# Nanobody design against a Pseudomonas MerR family regulator

The target is a MerR family transcriptional regulator from Pseudomonas.

Target sequence: MLTIGQMARCHGLTTKTLRHYDSIGLFTPALTGQDNGYRYYKPEQIGTLGRIVWLRQLGVGLEEIAGWRTAVRCTVC

Starting nanobody, numbered sequentially rather than by an antibody scheme: EVQLVESGGGVVQPGGSLRLSCVASRIIISLHIMAWYRQTPGNQRDWLATIFRRGSTIYADSVKGRFTVSRDNAKNTVYLQMNSLRPEDTALYYCRDMFFDYWGQGTLVTVSS

Backbone model:
């Protein structure tokens, strides 16, 4: 498992940005600790966040990315 | 078609070192998120390490301090330096482009006396 700090730092984002992505359902942690509420991510989520960051760098808005993620995201669910 | 070709596997004694290479074609590795995995027979592929577009790295706890991922952008190559090898490191090692989900065919590492 990876912490929110590790995920944010490695992608060049802030933890505030990742908390915002979670709050709007764009990118959510794999596990929230029951004892501490702390956000944890699986290694498999590295690629997903990388694609979101890439789309943002191309100028794609968060609402548009969220729409595309809903259509594409659920191949594993 | 994107291809990832691993090499540098072999037989090494416990405590030894190996450096694996992953040469990429039809992608520019510095624009992608590249990772190393390994697999033993009958098991899922285990994540080991990732190198990010900006050059930062992260490691699984089982290999932290022993394995180092790096890259040479001029050669379009990702490396895995493996030190202090143990028999439990015996596996088929894979390079992965986590951005597009491409996998190499793997290179075998055997750690045995």

All structures and outcomes here are computed predictions, and none has been measured.

## CDR2 and the target's N-terminal end

The first mutant, I58H, replaces a CDR2 isoleucine that rests against target L2 and Q6. With this swap, the binder is predicted to bind far less tightly than the starting design, which stays the reference. No reliable pose emerges. A polar imidazole ring may be a poor substitute for an aliphatic side chain beside target L2.

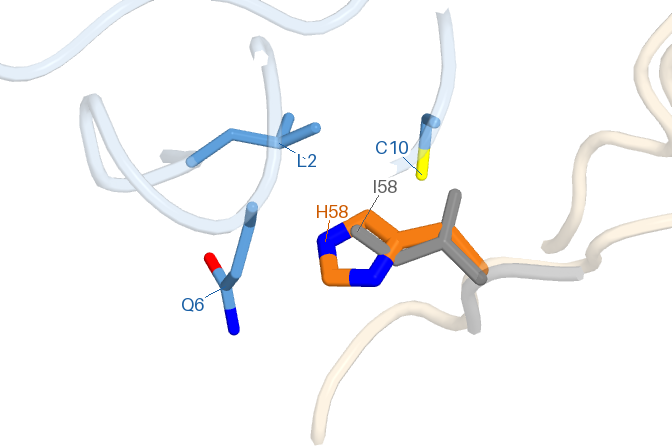
I58H near target L2, Q6 and C10, with the old side chain in gray, the new one in orange and target residues in blue. Throughout, dashed lines are the polar contacts of just the one model drawn; some don't hold up in repeat predictions, and the text doesn't count them.

In S56R/I58Y/M98L, binder S56 starts out grazing target C10, and I58 lies on L2 and Q6. M98, in CDR3, packs against target I46 and hydrogen-bonds to R51 through its backbone. The combination is likely a large setback. The model cannot place the binder with confidence. A ring at 58 could again be the trouble, but any of the three swaps might contribute.

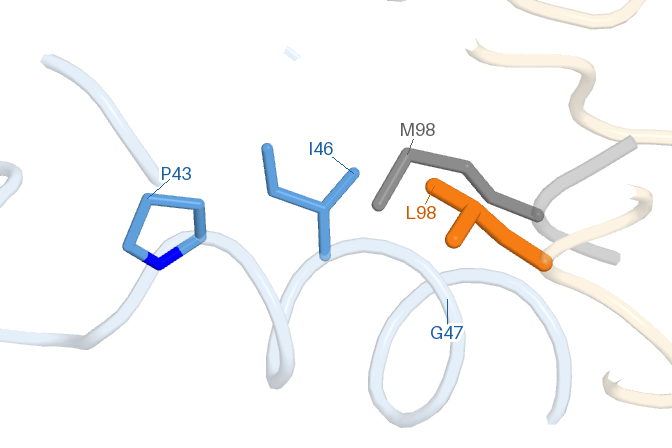
M98L beside target P43, I46 and G47.

I28N/R54K/S56G changes peripheral binder residues: I28 in CDR1 has no steady contact, R54 brushes target H11 and G12, and S56 brushes C10. As long as these swaps are included, the binder is expected to underperform the reference. Its pose is uncertain, and such light contacts do not explain the loss.

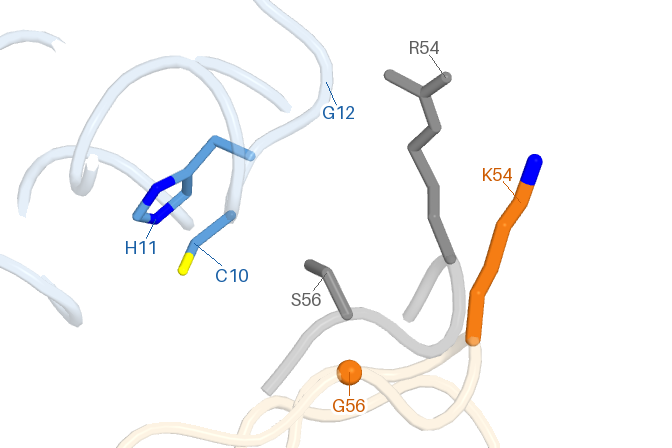
R54K and S56G near target C10, H11 and G12.

T57Q lengthens a CDR2 residue that only skims target C10. The computed verdict is neutral for binding, and the swap is not kept. The glutamine finds no steady partner, which suggests that this side chain contributes little.

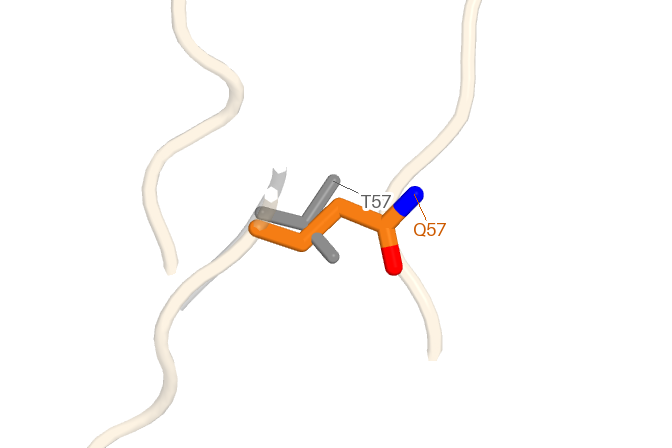
T57Q, with no target residue close enough to be drawn.

T50M/R53T/R54L alters three CDR2 residues: T50 sits on target I46, R53 hydrogen-bonds to target Q57, and R54 is at the edge of H11 and G12. With these swaps, the binder is predicted to bind much less tightly. No dependable pose results. Methionine may crowd a space that suits threonine, although the two arginine swaps cannot be ruled out.

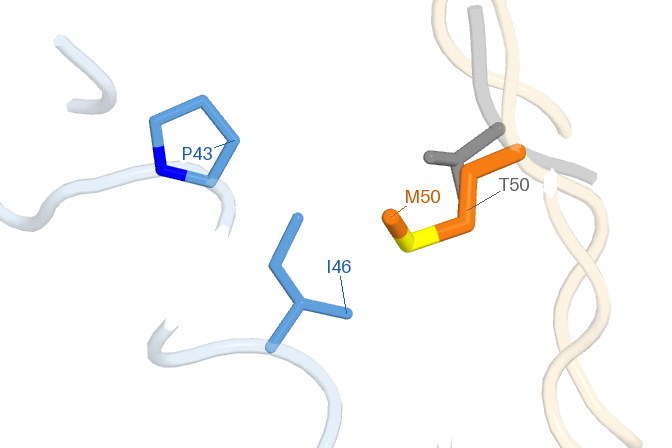
T50M beside target P43 and I46.

## CDR3 and the target surface from I46 to W54

R54K/M98D pairs a conservative swap at binder R54, in light contact with target H11 and G12, with a charge in place of the methionine touching I46 and R51. This is likely a major setback. The complex is too uncertain to read contacts from. A carboxylate against nonpolar I46 would be costly to desolvate, though R54K also appears in an earlier weakened mutant.

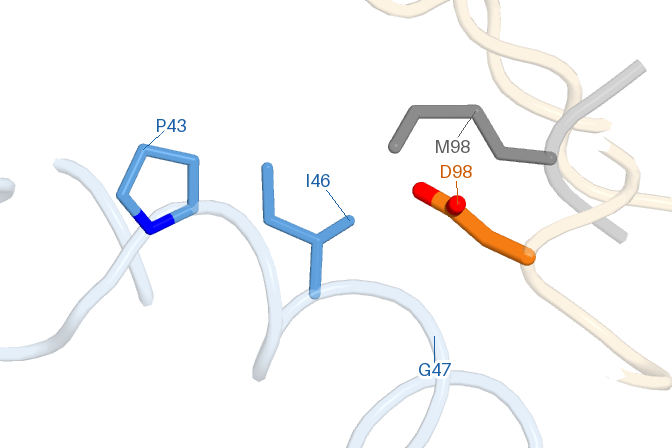
M98D beside target P43, I46 and G47.

I28S/M98D combines the same CDR3 swap, over target I46, with one at binder I28, which has no regular partner. The binder carrying both is expected to fall far behind the reference. It again lacks a trustworthy pose. Two large losses with different companions make M98D the main suspect, without isolating it.

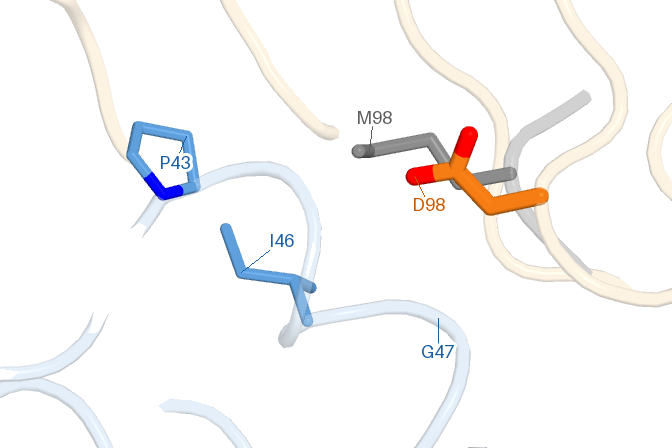
M98D and the neighboring target residues P43, I46 and G47.

R54T/F99D replaces the binder arginine bordering target H11 and G12, and a CDR3 phenylalanine that covers target G50 and W54 and bonds to R51 through its backbone. The modelled verdict is neutral for binding, so the reference stands.

D99 keeps the backbone bond but gives up the packing. Binder T54 and R53 hydrogen-bond to the target backbone at C10 and G50, respectively, and S56 settles on C10. Meanwhile, R53 lets go of target Q57, and binder Y37 and R96 lose their hydrogen bond and salt bridge to E44. Gains and losses may roughly cancel.

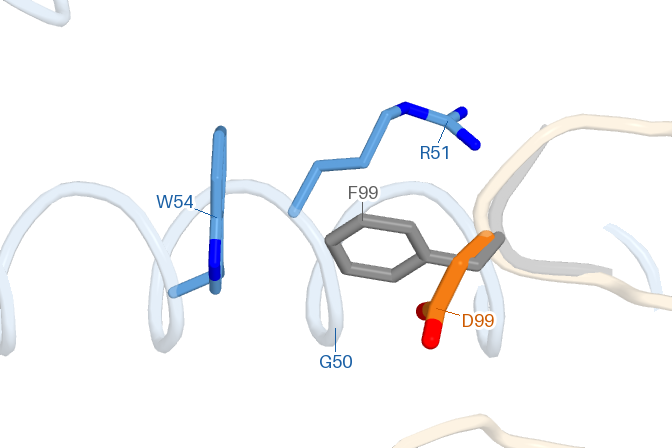
F99D near target G50, R51 and W54.

## Around target C10, H11 and I46

F52W enlarges the CDR2 ring that lies against target C10, H11 and I46. With F52W, the binder appears in the model to bind more tightly, and this mutant becomes the reference.

Tryptophan retains those contacts, reaches target L2 and hydrogen-bonds to H11. Binder S56 and I58 now also pack on C10, while R53 loses its bond to Q57. The indole probably suits this site because it offers both a broader nonpolar face and an NH donor, which phenylalanine lacks.

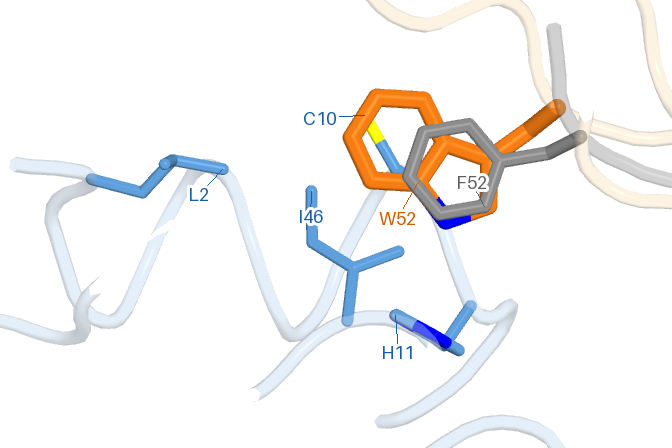
F52W among target L2, C10, H11 and I46.

I33L moves the branch point of a CDR1 side chain that contacts target I46. On this reference, it is likely a large setback. No confident placement is found. The two residues are equally greasy, so the cause may be how leucine's shape fits among its present neighbors.

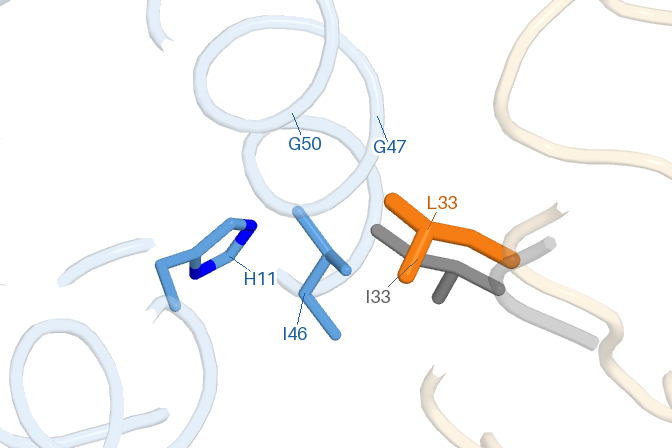
I33L near target H11, I46, G47 and G50.

In R53L/S56T, binder R53 is by now only just within reach of target Q57, while S56 rests on C10. With this pair included, the binder is predicted to trail the reference. L53 has no steady contact, and T56 still rests on C10. These small differences leave the drop unexplained.

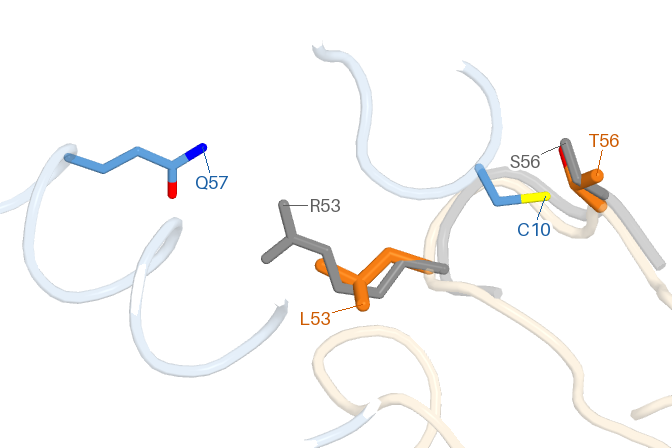
S56T and R53L with target C10 and Q57.

I33L/I58L/F99L puts leucine at three binder positions. I33 touches target I46, I58 spans L2, Q6 and C10, and F99 covers G50, R51 and W54 with a backbone bond to R51. The computed verdict is stabilizing for binding, and all three swaps enter the reference.

L33 lightly touches target H11, I46 and G50. L58 keeps the same partners, and L99 gives up only W54. Framework W47 gains packing on target L2 and I46, and binder R53 recovers its bond to Q57. The binder may be seating itself a little differently. No single swap can take the credit, but I33L's effect evidently depends on its company.

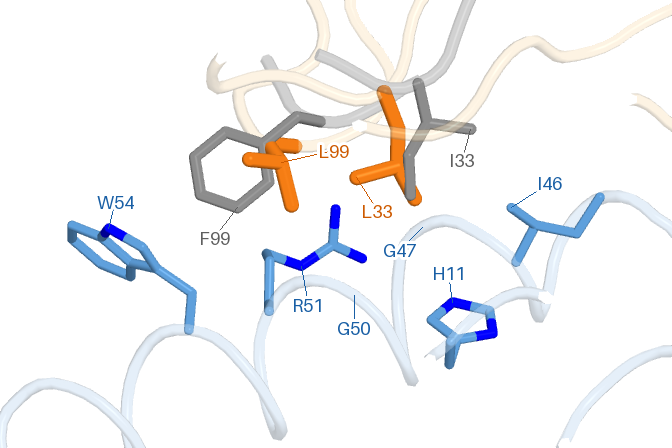
F99L and I33L with target H11, I46, G47, G50, R51 and W54.

## CDR3 contacts at target W54 and I46

F100L removes a CDR3 ring that leans on target W54. With this swap, predicted binding is about as tight as before, and F100 is retained. Leucine packs on the same tryptophan, so nonpolar bulk appears sufficient here.

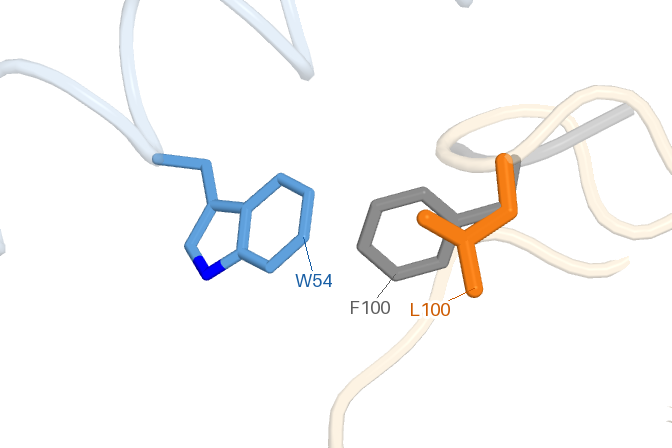
F100L against target W54.

L58I/M98D restores the original isoleucine where binder L58 meets target L2, Q6 and C10, and replaces the methionine at I46 and R51. It is likely a severe setback. No credible pose is obtained. Since isoleucine at 58 is compatible with earlier references, suspicion again falls mostly on the aspartate beside target I46.

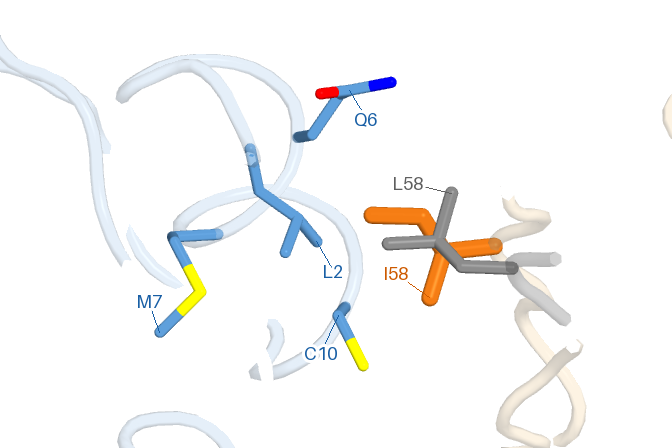
L58I near target L2, Q6, M7 and C10.

## The CDR2 loop and its rim

W52L/R53H changes the binder tryptophan that packs on target C10, H11 and I46 and hydrogen-bonds to H11, along with the arginine bonded to Q57. With both included, the binder is expected to lag far behind the reference.

L52 keeps its packing on C10 and H11 but loses I46 and the hydrogen bond, and H53 hardly reaches Q57. Binder L58 shifts from target L2 and Q6 to I46, and L99 leaves G50. New hydrogen bonds, from binder Y37 to E44 and from S56 to the C10 backbone, apparently do not compensate. Loss of the indole is the likelier cause, given the gain from F52W alone.

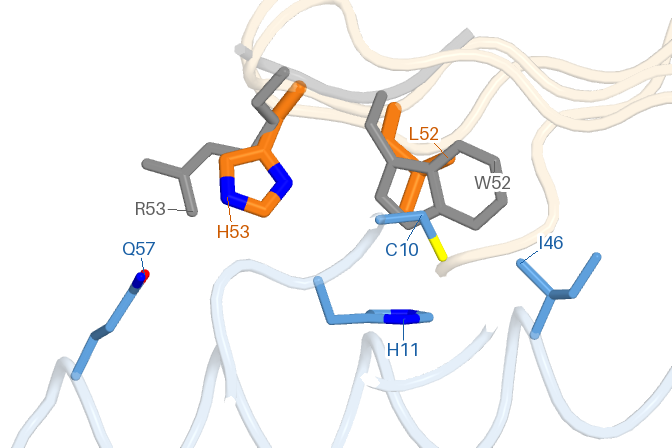
W52L and R53H with target C10, H11, I46 and Q57.

R54D/L58V reverses the charge of a binder residue grazing target G12 and shortens the leucine on L2, Q6 and C10. The modelled verdict is destabilizing for binding, and neither swap is kept.

D54 comes near target R9 and C10 without forming a salt bridge, and V58 reaches only L2. Binder W47 loses its packing on L2, as does S56 on C10. Valine may be too short for this patch, though D54 could share the blame.

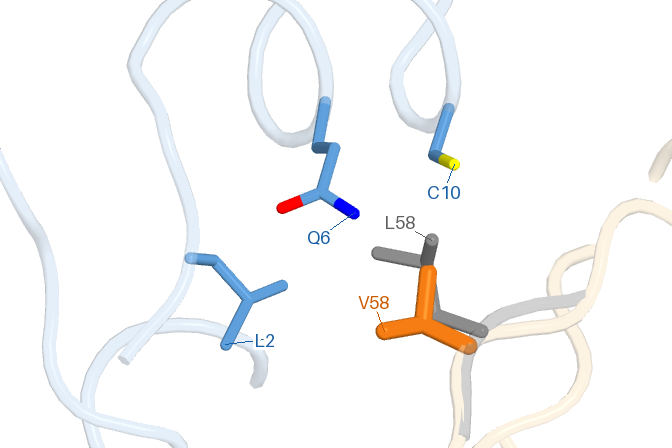
L58V near target L2, Q6 and C10.

R53Q/S56D replaces the binder arginine that hydrogen-bonds to target Q57 and the serine lying on C10. With this pair, the binder is predicted to bind more tightly, and it becomes the reference.

Q53 has no steady contact. D56 stays on C10 and adds a salt bridge to target R9, while binder Y37 and R96 regain their links to E44. Matching the positive charge of R9 is a plausible source of the gain, but the two swaps are not tested separately.

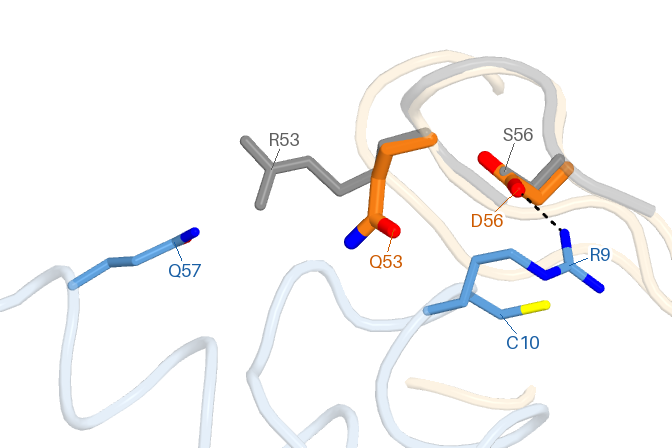
S56D and R53Q with target R9, C10 and Q57.

## What the target wants from a binder

The best design carries I33L/F52W/R53Q/S56D/I58L/F99L. It has a confidently modelled interface and is predicted to bind far better than the starting nanobody.

Final sequence: EVQLVESGGGVVQPGGSLRLSCVASRIIISLHLMAWYRQTPGNQRDWLATIWQRGDTLYADSVKGRFTVSRDNAKNTVYLQMNSLRPEDTALYYCRDMLFDYWGQGTLVTVSS

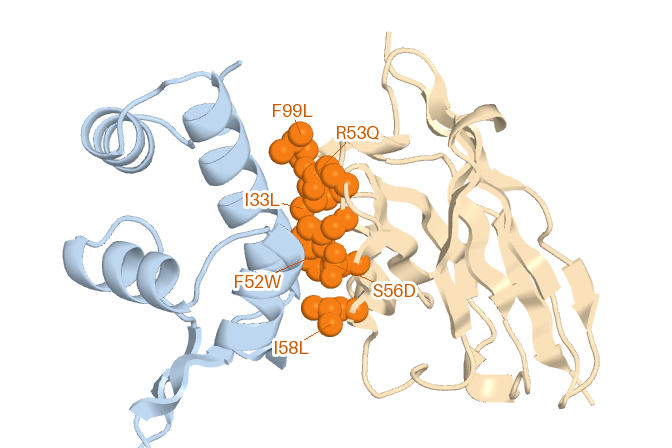
The whole final complex, with the target in pale blue, the binder in pale orange and side chains that differ from the start as orange spheres.

The predictions favor close, uncharged packing around target I46, supplied by binder L33, W47, T50, W52 and M98. Tryptophan at 52 has the clearest support, spanning I46, C10 and H11 and hydrogen-bonding to the histidine. At 58, they favor leucine or isoleucine against target L2, Q6 and C10. Leucine at 33 is favored only in combination, here with L58 and L99.

In CDR3, the backbones of 98 and 99 bond to target R51. The side chain at 99 seems tolerant, and either phenylalanine or leucine at 100 can cover target W54. Around the nonpolar center, the predictions favor complementary polar groups: binder D56 opposite target R9, and Y37 and R96 opposite E44. The bond from binder 53 to target Q57 appears dispensable.

The predictions argue against histidine at 58 and against replacing M98, especially with aspartate. With less certainty, because these swaps come in groups, they also disfavor tyrosine or valine at 58, methionine at 50 and leucine at 52.